Tuning a nanobody against ribonuclease P subunit p14

A lone arginine stood among the acidic and polar residues of the site, a patch made mostly of loops on ribonuclease P protein subunit p14 (isoform X2) from Scomber. The binder was a 125-residue nanobody. All structures and outcomes here were model predictions, untested by experiment.

Target sequence: MKSDNKKDEPAVFKRVVSKNASPYNYMKVSLVLEDESTRLTAIELKQFIITGLKSLYGEVGAALSFDLLKYDEDTLTAFLRVSSRGLVKLWSSLTLLGFYQNQACAFRVLQVSPFLLALTGNSRDLQLD

Starting nanobody: EVQLQASGGGFVQPGGSLRLSCAASGYPFGTFNMGWFRQAPGKEREFVSAINAGGSGGTYYADSVKGRFTISRDNSKNTVYLQMNSLRAEDTATYYCAPVVRRRGRFRPRSDDYWGQGTQVTVSS

The predicted pose of the binder on its target:
């Protein structure tokens, strides 16, 4: 965009500030389970994450809104969207979840960014509505 | 105390059918993946079939029984089943049930302590 006016002008930091006002952060995570055969549906995965939020932050945490944008049941890899204010709560809850049903597990937070495209590295791999 | 009680074995002619049952107690059955193993005299215990606990879970079969055996479960009765059709002499063994885990591509019991008594299946003309 600004190529016709991208010269070294002091007004540039006004535009930079507006870009930093993203209301959302995006997380690419994978769930690693002790049992390699265990699969979760998208609904089960979201409910599991909600239990972590509830465990750590109570009913207020369980009300934290986050979206499951994309989920691969075979690799248990998910793309989550959360408000920037909720990022720390979501991230800490994922880190503390250590058991799913009767088995040990861990979430691996693979990438976190205020920009969705930064998570894919390849726009072909992520299809959003 | 964990208890696993396999039943339904017996004598059957080749080509016949049997249905094994495994009643479990002493643990939250509905959250555990369950499996069947068998051991013929003088041989190592081998995997037969497994079924995941969750609604999105799958079923798994050893190549030697695929297409002939069907595993199922009823969480309200804490029971896992093995329907065995088209039985062959090579299926003769003691059959055991256990909670299982899959690691490195193989199903194994979650604990070596949970084999129970098993149920004998004998396929003979």
């Amino acid at each position: 965009m600004k190529s016709d006016n991208k010269k070294d002008e002091p007004a540039v930091f006004k535009r930079v500030v507006s870009k930093n006002a993203s209301p959302y952060n995006y997380m690419k995570v994978s769930l690693v389970l002790e049992d390699e055969s265990t699969r979760l549906t998208a609904i089960e995965l979201k409910q599991f994450i909600i239990t972590g939020l509830k465990s750590l932050y109570g009913e207020v945490g369980a009300a934290l809104s986050f979206d499951l944008l994309k989920y691969d049941e075979d690799t248990l890899t998910a793309f989550l969207r959360v408000s920037s204010r909720g990022l720390v709560k979501l991230w800490s809850s994922l880190t503390l979840l250590g058991f799913y049903q009767n088995q040990a597990c861990a979430f691996r937070v693979l990438q976190v960014s205020p920009f969705l495209l930064a998570l894919t590295g390849n726009s072909r791999d992520l299809q959003l509505d | 105390e964990v208890q696993l009680q396999a039943s339904g074995g017996g004598f059957v002619q080749p080509g016949g059918s049997l249905r094994l049952s495994c009643a479990a107690s002493g643990y939250p059955f509905g959250t555990f993946n369950m499996g069947w193993f068998r051991q013929a005299p003088g041989k190592e215990r081998e995997f037969v079939s497994a079924i995941n606990a969750g609604g999105s879970g799958g079923t798994y079969y050893a190549d030697s029984v695929k297409g002939r055996f069907t595993i199922s479960r009823d969480n309200s009765k804490n029971t896992v089943y093995l329907q065995m059709n088209s039985l062959r002499a090579e299926d003769t063994a003691t059959y055991y049930c256990a909670p299982v885990v899959r690691r490195r591509g193989r199903f194994r019991p979650r604990s070596d302590d949970y084999w129970g008594q098993g149920t004998q299946v004998t396929v003979s003309s």

Numbering ran sequentially along each chain, without an antibody scheme. Every substitution was in the binder, and each mutant was built on and compared with the incumbent, the best design so far.

The first mutant, p.Phe32Tyr/p.Val101Ile, altered CDR1 and CDR3 of a starting design that had no reliable placement on the target. Put simply, the pair made the binder stick far more tightly in the prediction, and it became the incumbent. Tyr32 rested against target Asn102, and Ile101 against target Glu34 and Asp35. The added hydroxyl, the larger aliphatic surface or both may have settled the loops.

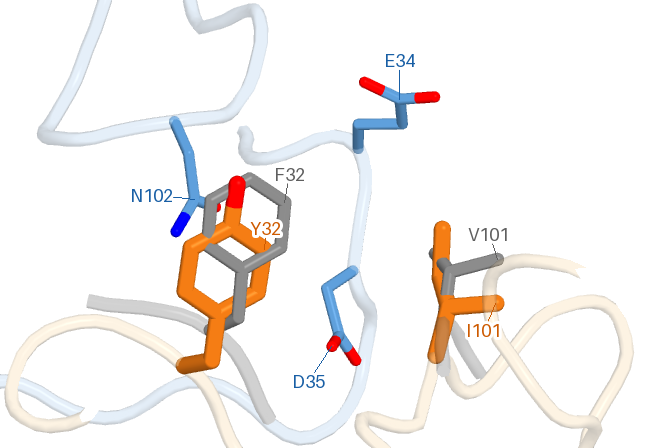
Positions of p.Phe32Tyr/p.Val101Ile by target Glu34, Asp35 and Asn102, with old side chains gray, new ones orange and target residues blue. Each close-up shows one of several predicted models, with close polar atoms joined by dashes; the discussion ignores those that don't recur across predictions.

In p.Thr31His/p.Gly54His, the old CDR1 threonine had touched target Gln101 and hydrogen-bonded to Asn102, while the CDR2 glycine grazed target Glu44. Carrying both histidines, the binder was predicted to be far weaker. No dependable pose emerged, perhaps because the rings crowded places suited to small residues.

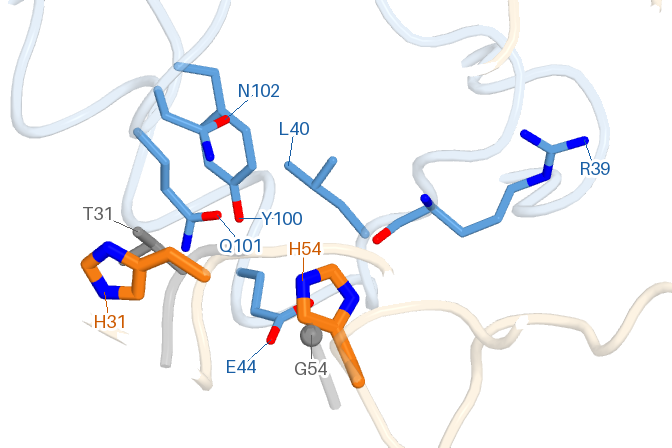
Close-up of p.Thr31His/p.Gly54His with target Glu44, Gln101 and Asn102.

Next, p.Tyr32Asn/p.Phe107Thr replaced the rings lying against target Asn102 and, from CDR3, target Ser37. Predicted affinity was greatly reduced. The binder had no clear placement, suggesting that it needed at least one of these broad surfaces.

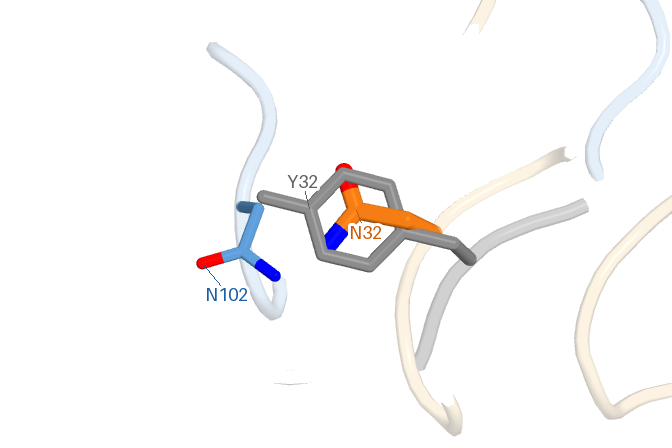
The p.Tyr32Asn substitution beside target Asn102.

On its own, p.Ile101Leu exchanged the side chain contacting target Glu34 and Asp35 for its isomer. This variant of the incumbent was a far weaker binder in the model, and its pose became uncertain. Since size and hydrophobicity hardly changed, isoleucine's particular shape, branched next to the backbone, probably mattered.

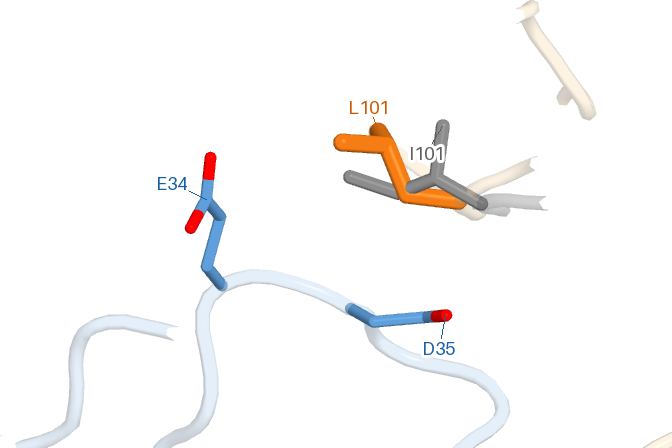
Close-up of p.Ile101Leu with target Glu34 and Asp35.

The mutant p.Ile101Ser/p.Arg102Ile/p.Phe107Leu changed that isoleucine, the ring on target Ser37, and an arginine that lay along target Glu36 and Ser37 with backbone hydrogen bonds to Asp35 and Glu36. As a result, much predicted affinity was lost. No convincing complex formed; reduced packing and one less positive charge near an acidic loop were both plausible causes.

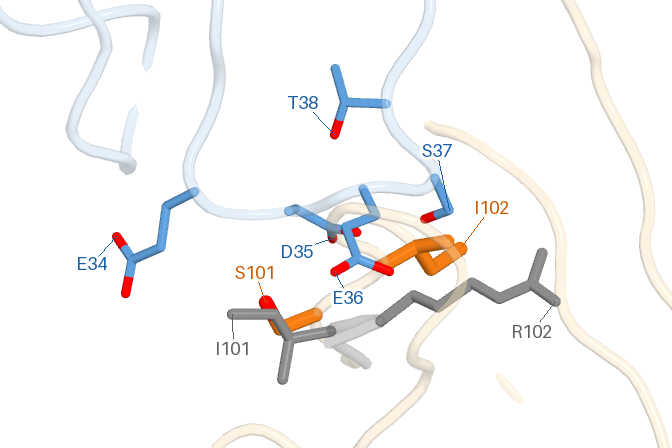
The substitutions p.Ile101Ser/p.Arg102Ile laid onto the incumbent's pose, along target Glu34 to Thr38.

With p.Tyr32Gln/p.Ile101Tyr, the contacts at stake were those with target Asn102 and with target Glu34 and Asp35. The binder was expected to stick far less tightly and could not be placed reliably. Glutamine lacked a ring's flat face, and tyrosine may have been too bulky at 101.

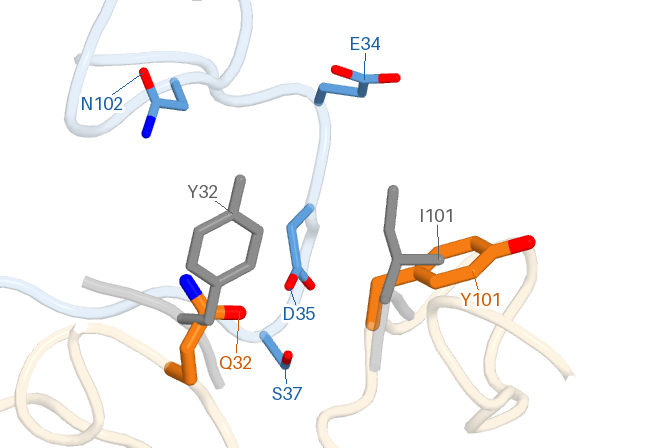
Close-up of p.Tyr32Gln/p.Ile101Tyr with target Glu34, Asp35, Ser37 and Asn102.

In p.Gly55Tyr/p.Ile101Leu/p.Phe107Tyr, a CDR2 glycine whose backbone bonded to target Glu44 changed alongside the residues touching target Glu34, Asp35 and Ser37. Carrying these, the binder was computed to be far weaker, with no settled pose. Leu101 alone had done as much, so neither tyrosine could be judged.

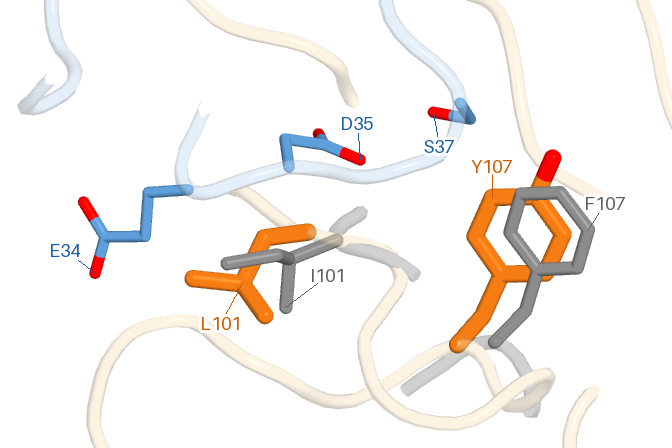
The substitutions p.Ile101Leu/p.Phe107Tyr near target Glu34, Asp35 and Ser37.

The pair p.Tyr32Ser/p.Gly54Asn replaced the ring on target Asn102 and the glycine skimming target Glu44. Modelled affinity fell sharply, and the placement was unreliable. Serine presumably covered too little surface, or asparagine disturbed the glycine-rich loop.

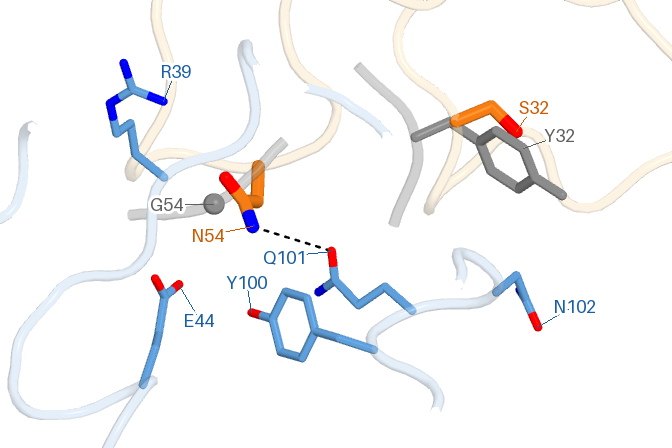
Close-up of p.Tyr32Ser/p.Gly54Asn with target Glu44, Gln101 and Asn102.

The substitution p.Val100Thr concerned a CDR3 residue in marginal contact with target Asp35. This variant was a stronger binder by prediction and became the incumbent. Thr100 touched Asp35 just as lightly, and binder Asn33 lost a hydrogen bond to target Ser37, so the contacts did not explain the gain. A polar residue of valine's shape may simply have suited the acidic surroundings.

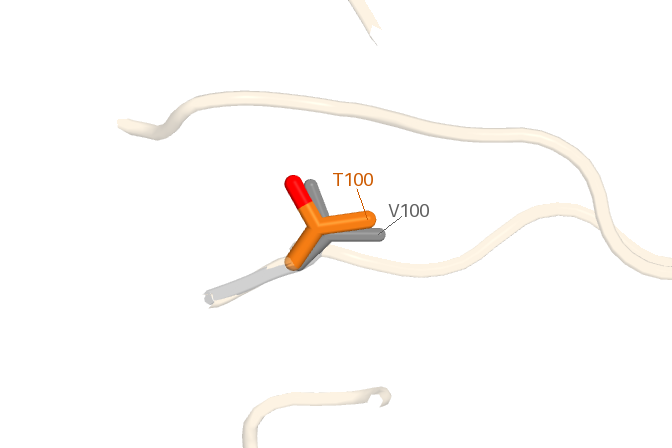
Close-up of p.Val100Thr, with no target residue near enough to be drawn.

In CDR2, p.Asn52Met replaced a side chain hydrogen-bonded to the backbone of target Ser37. As a result, predicted affinity dropped steeply. Met52 leaned on Ser37 without that bond. Binder Gly55 and Tyr60 also lost their bonds to target Glu44 and Ser37, and binder Ser56 left target Arg39, suggesting that the longer, nonpolar side chain displaced its neighbours.

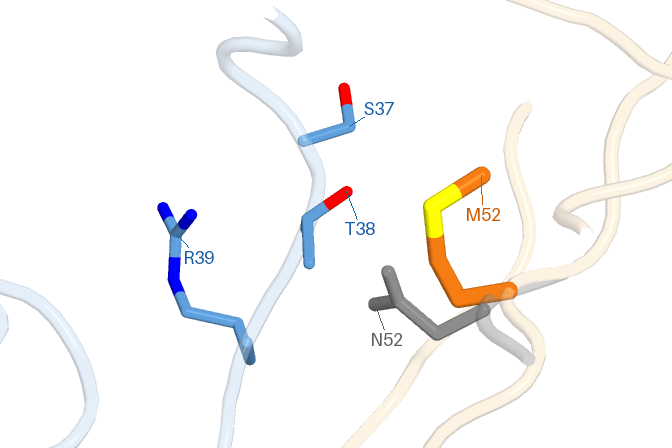
Close-up of p.Asn52Met with target Ser37, Thr38 and Arg39.

The mutant p.Gly55Ala/p.Thr100Ala altered the glycine bonded to target Glu44 and the threonine brushing target Asp35. The binder stuck less tightly in the model. Both contacts survived and so offered no explanation; a stiffer CDR2 or the missing hydroxyl might have been responsible.

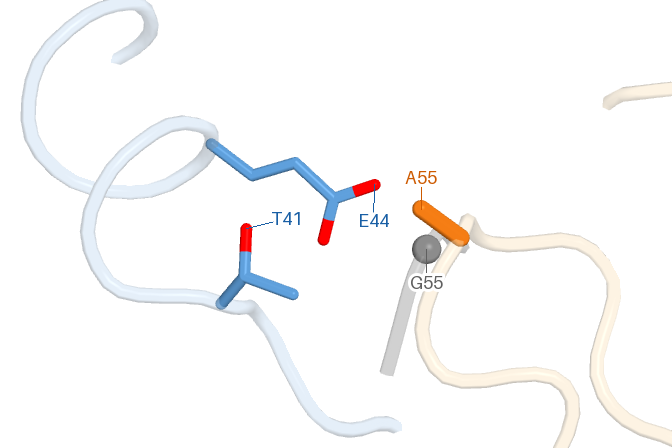
The p.Gly55Ala substitution near target Thr41 and Glu44.

Then p.Tyr32Val/p.Gly55Ile/p.Ile101Leu changed the residues meeting target Asn102, Glu44, and Glu34 with Asp35, respectively. Carrying them, the binder was expected to be far weaker. Val32 scarcely reached Asn102, Ile55 held no lasting contact, and Leu101 kept only Asp35. Binder Arg110 traded its bond to the target Asn102 backbone for a salt bridge with Glu34, and binder Asn52 gained contacts with target Ser37, evidently too little to compensate.

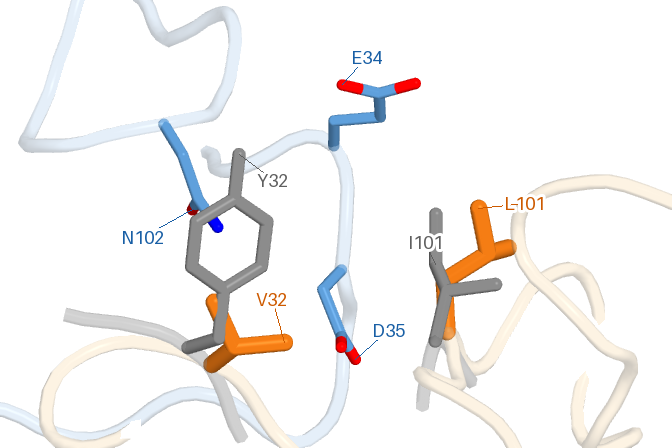
The substitutions p.Tyr32Val/p.Ile101Leu by target Glu34, Asp35 and Asn102.

In p.Tyr32Ile/p.Asn52Ser/p.Pro109Val, the tyrosine had met target Asn102, the asparagine had bonded to the target Ser37 backbone, and the CDR3 proline had no persistent contact. Computed affinity was much reduced. Yet Ile32 and Ser52 kept those interactions, binder Gly55 gained a backbone bond with target Arg39, and binder Ser56 left Arg39 to bond with target Glu73. The contacts did not account for the loss, which may have reflected altered loop shape.

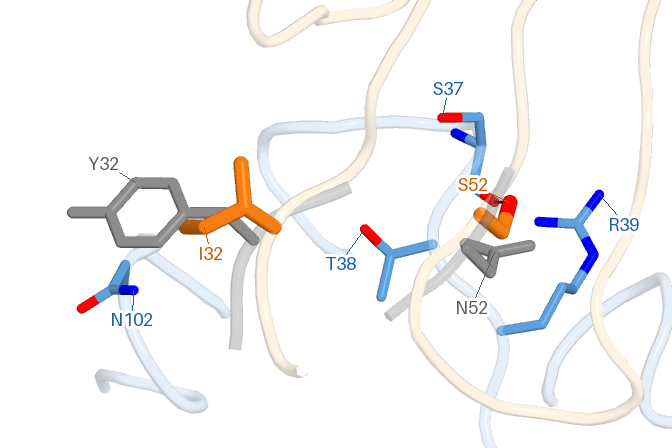
The substitutions p.Tyr32Ile/p.Asn52Ser with target Ser37, Thr38, Arg39 and Asn102.

The conservative pair p.Asn33Gln/p.Arg103Lys changed a CDR1 residue hydrogen-bonded to target Asp35 and Thr38 and a CDR3 residue just reaching target Glu34 and Glu36. This variant was predicted to be a far weaker binder and had no trustworthy pose. Glutamine's extra methylene may have misplaced the amide, though lysine could also have contributed.

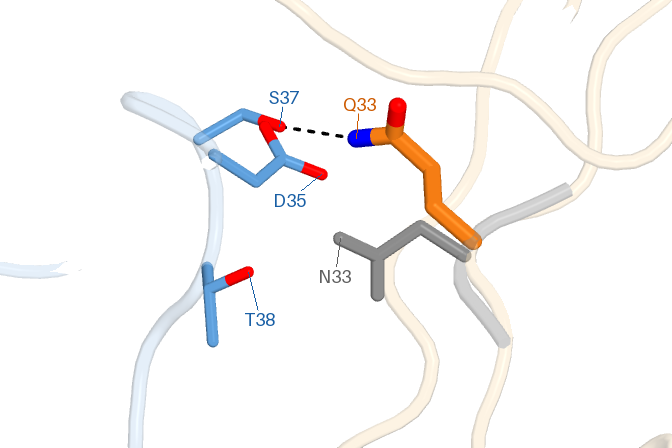
The p.Asn33Gln substitution with target Asp35, Ser37 and Thr38.

With p.Thr31Leu/p.Gly54Leu/p.Arg103Leu, leucines replaced the threonine on target Gln101 and the residues grazing target Glu44, Glu34 and Glu36. As a result, much modelled affinity was lost, along with any definite pose. Hydrophobic bulk was probably a poor match for these polar partners.

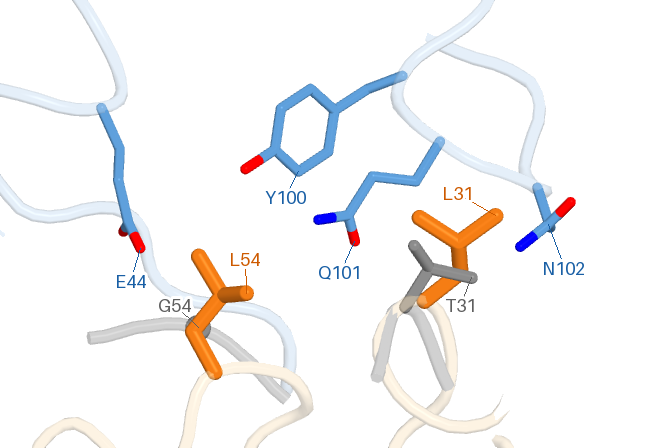
The substitutions p.Thr31Leu/p.Gly54Leu laid onto the incumbent's pose, near target Glu44, Gln101 and Asn102.

The mutant p.Thr31Leu/p.Asn52Gly/p.Gly54Leu repeated the leucines facing target Gln101 and Glu44 and removed the amide bonded to target Ser37. The binder was predicted to stick far less tightly, again without a clear placement. Arg103 was intact this time, so the shared leucines were suspect, although Gly52 also forfeited side-chain hydrogen bonding.

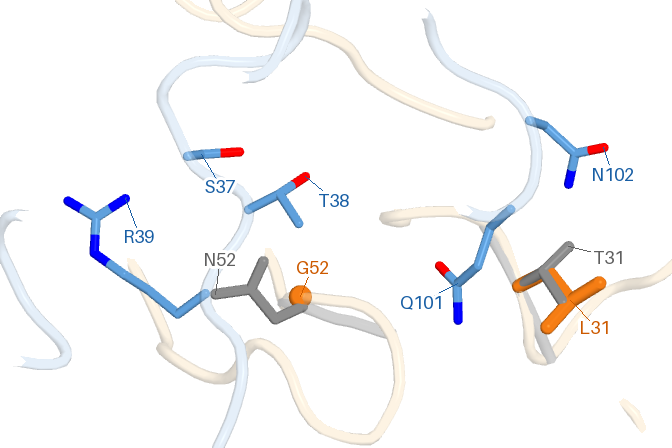
The substitutions p.Thr31Leu/p.Asn52Gly laid onto the incumbent's pose, near target Ser37, Arg39, Gln101 and Asn102.

In p.Pro28Asn/p.Gly58Arg/p.Arg106Val, one residue changed in each CDR, none previously in sustained contact with the target. Carrying these, the binder was predicted to be stronger, and it became the incumbent. Arg58 formed a salt bridge with target Asp74 and lay against target Arg39 despite their like charges, while Asn28 and Val106 made no lasting contact. The salt bridge was a plausible cause, but no mutant isolated it.

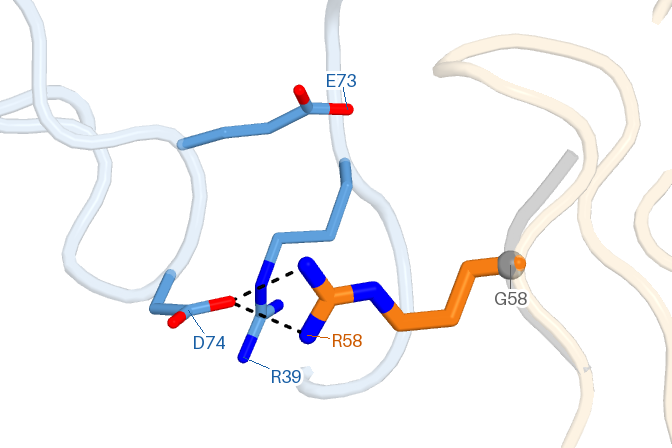
The p.Gly58Arg substitution with target Arg39, Glu73 and Asp74.

That design, p.Pro28Asn/p.Phe32Tyr/p.Gly58Arg/p.Val100Thr/p.Val101Ile/p.Arg106Val, was the best overall, with a well-defined modelled interface and predicted binding far above the start.

Final nanobody: EVQLQASGGGFVQPGGSLRLSCAASGYNFGTYNMGWFRQAPGKEREFVSAINAGGSGRTYYADSVKGRFTISRDNSKNTVYLQMNSLRAEDTATYYCAPTIRRRGVFRPRSDDYWGQGTQVTVSS

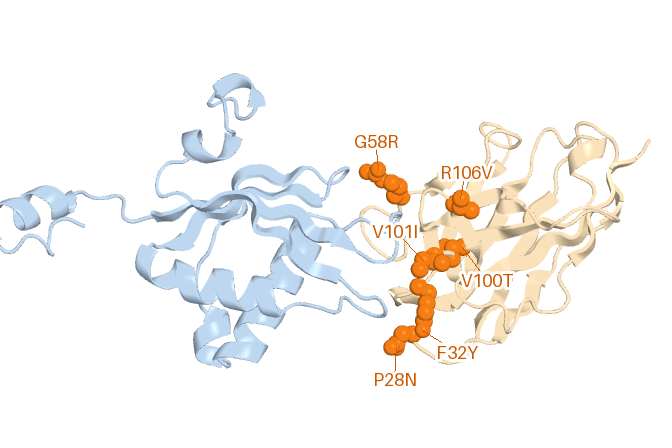
The whole final complex, with the target pale blue, the binder pale orange and side chains differing from the start as orange spheres.

The predictions favored a binder that followed the target loop from Glu34 to Arg39 closely. In CDR3, Ile101 covered target Glu34 and Asp35, Arg103 formed a salt bridge with Glu34, and the backbones of Arg102, Gly105 and Arg104 bonded to Glu36. Threonine was preferred to valine at 100. Short amides suited binder positions 33 and 52, bonding to target Asp35 and Thr38 and to the Ser37 and Arg39 backbone, respectively, while Phe107 and framework Tyr60 enclosed target Ser37. Target Asn102 was held by binder Thr31, Tyr32 and Arg110, and target Asp74 by binder Arg58.

The predictions disfavored leucine at 101 and methionine at 52, each tried alone. Less certainly, since these changes came in combinations, they argued against losing the ring at 32, enlarging Thr31 or Asn33, or adding side chains to Gly54 and Gly55 near target Glu44.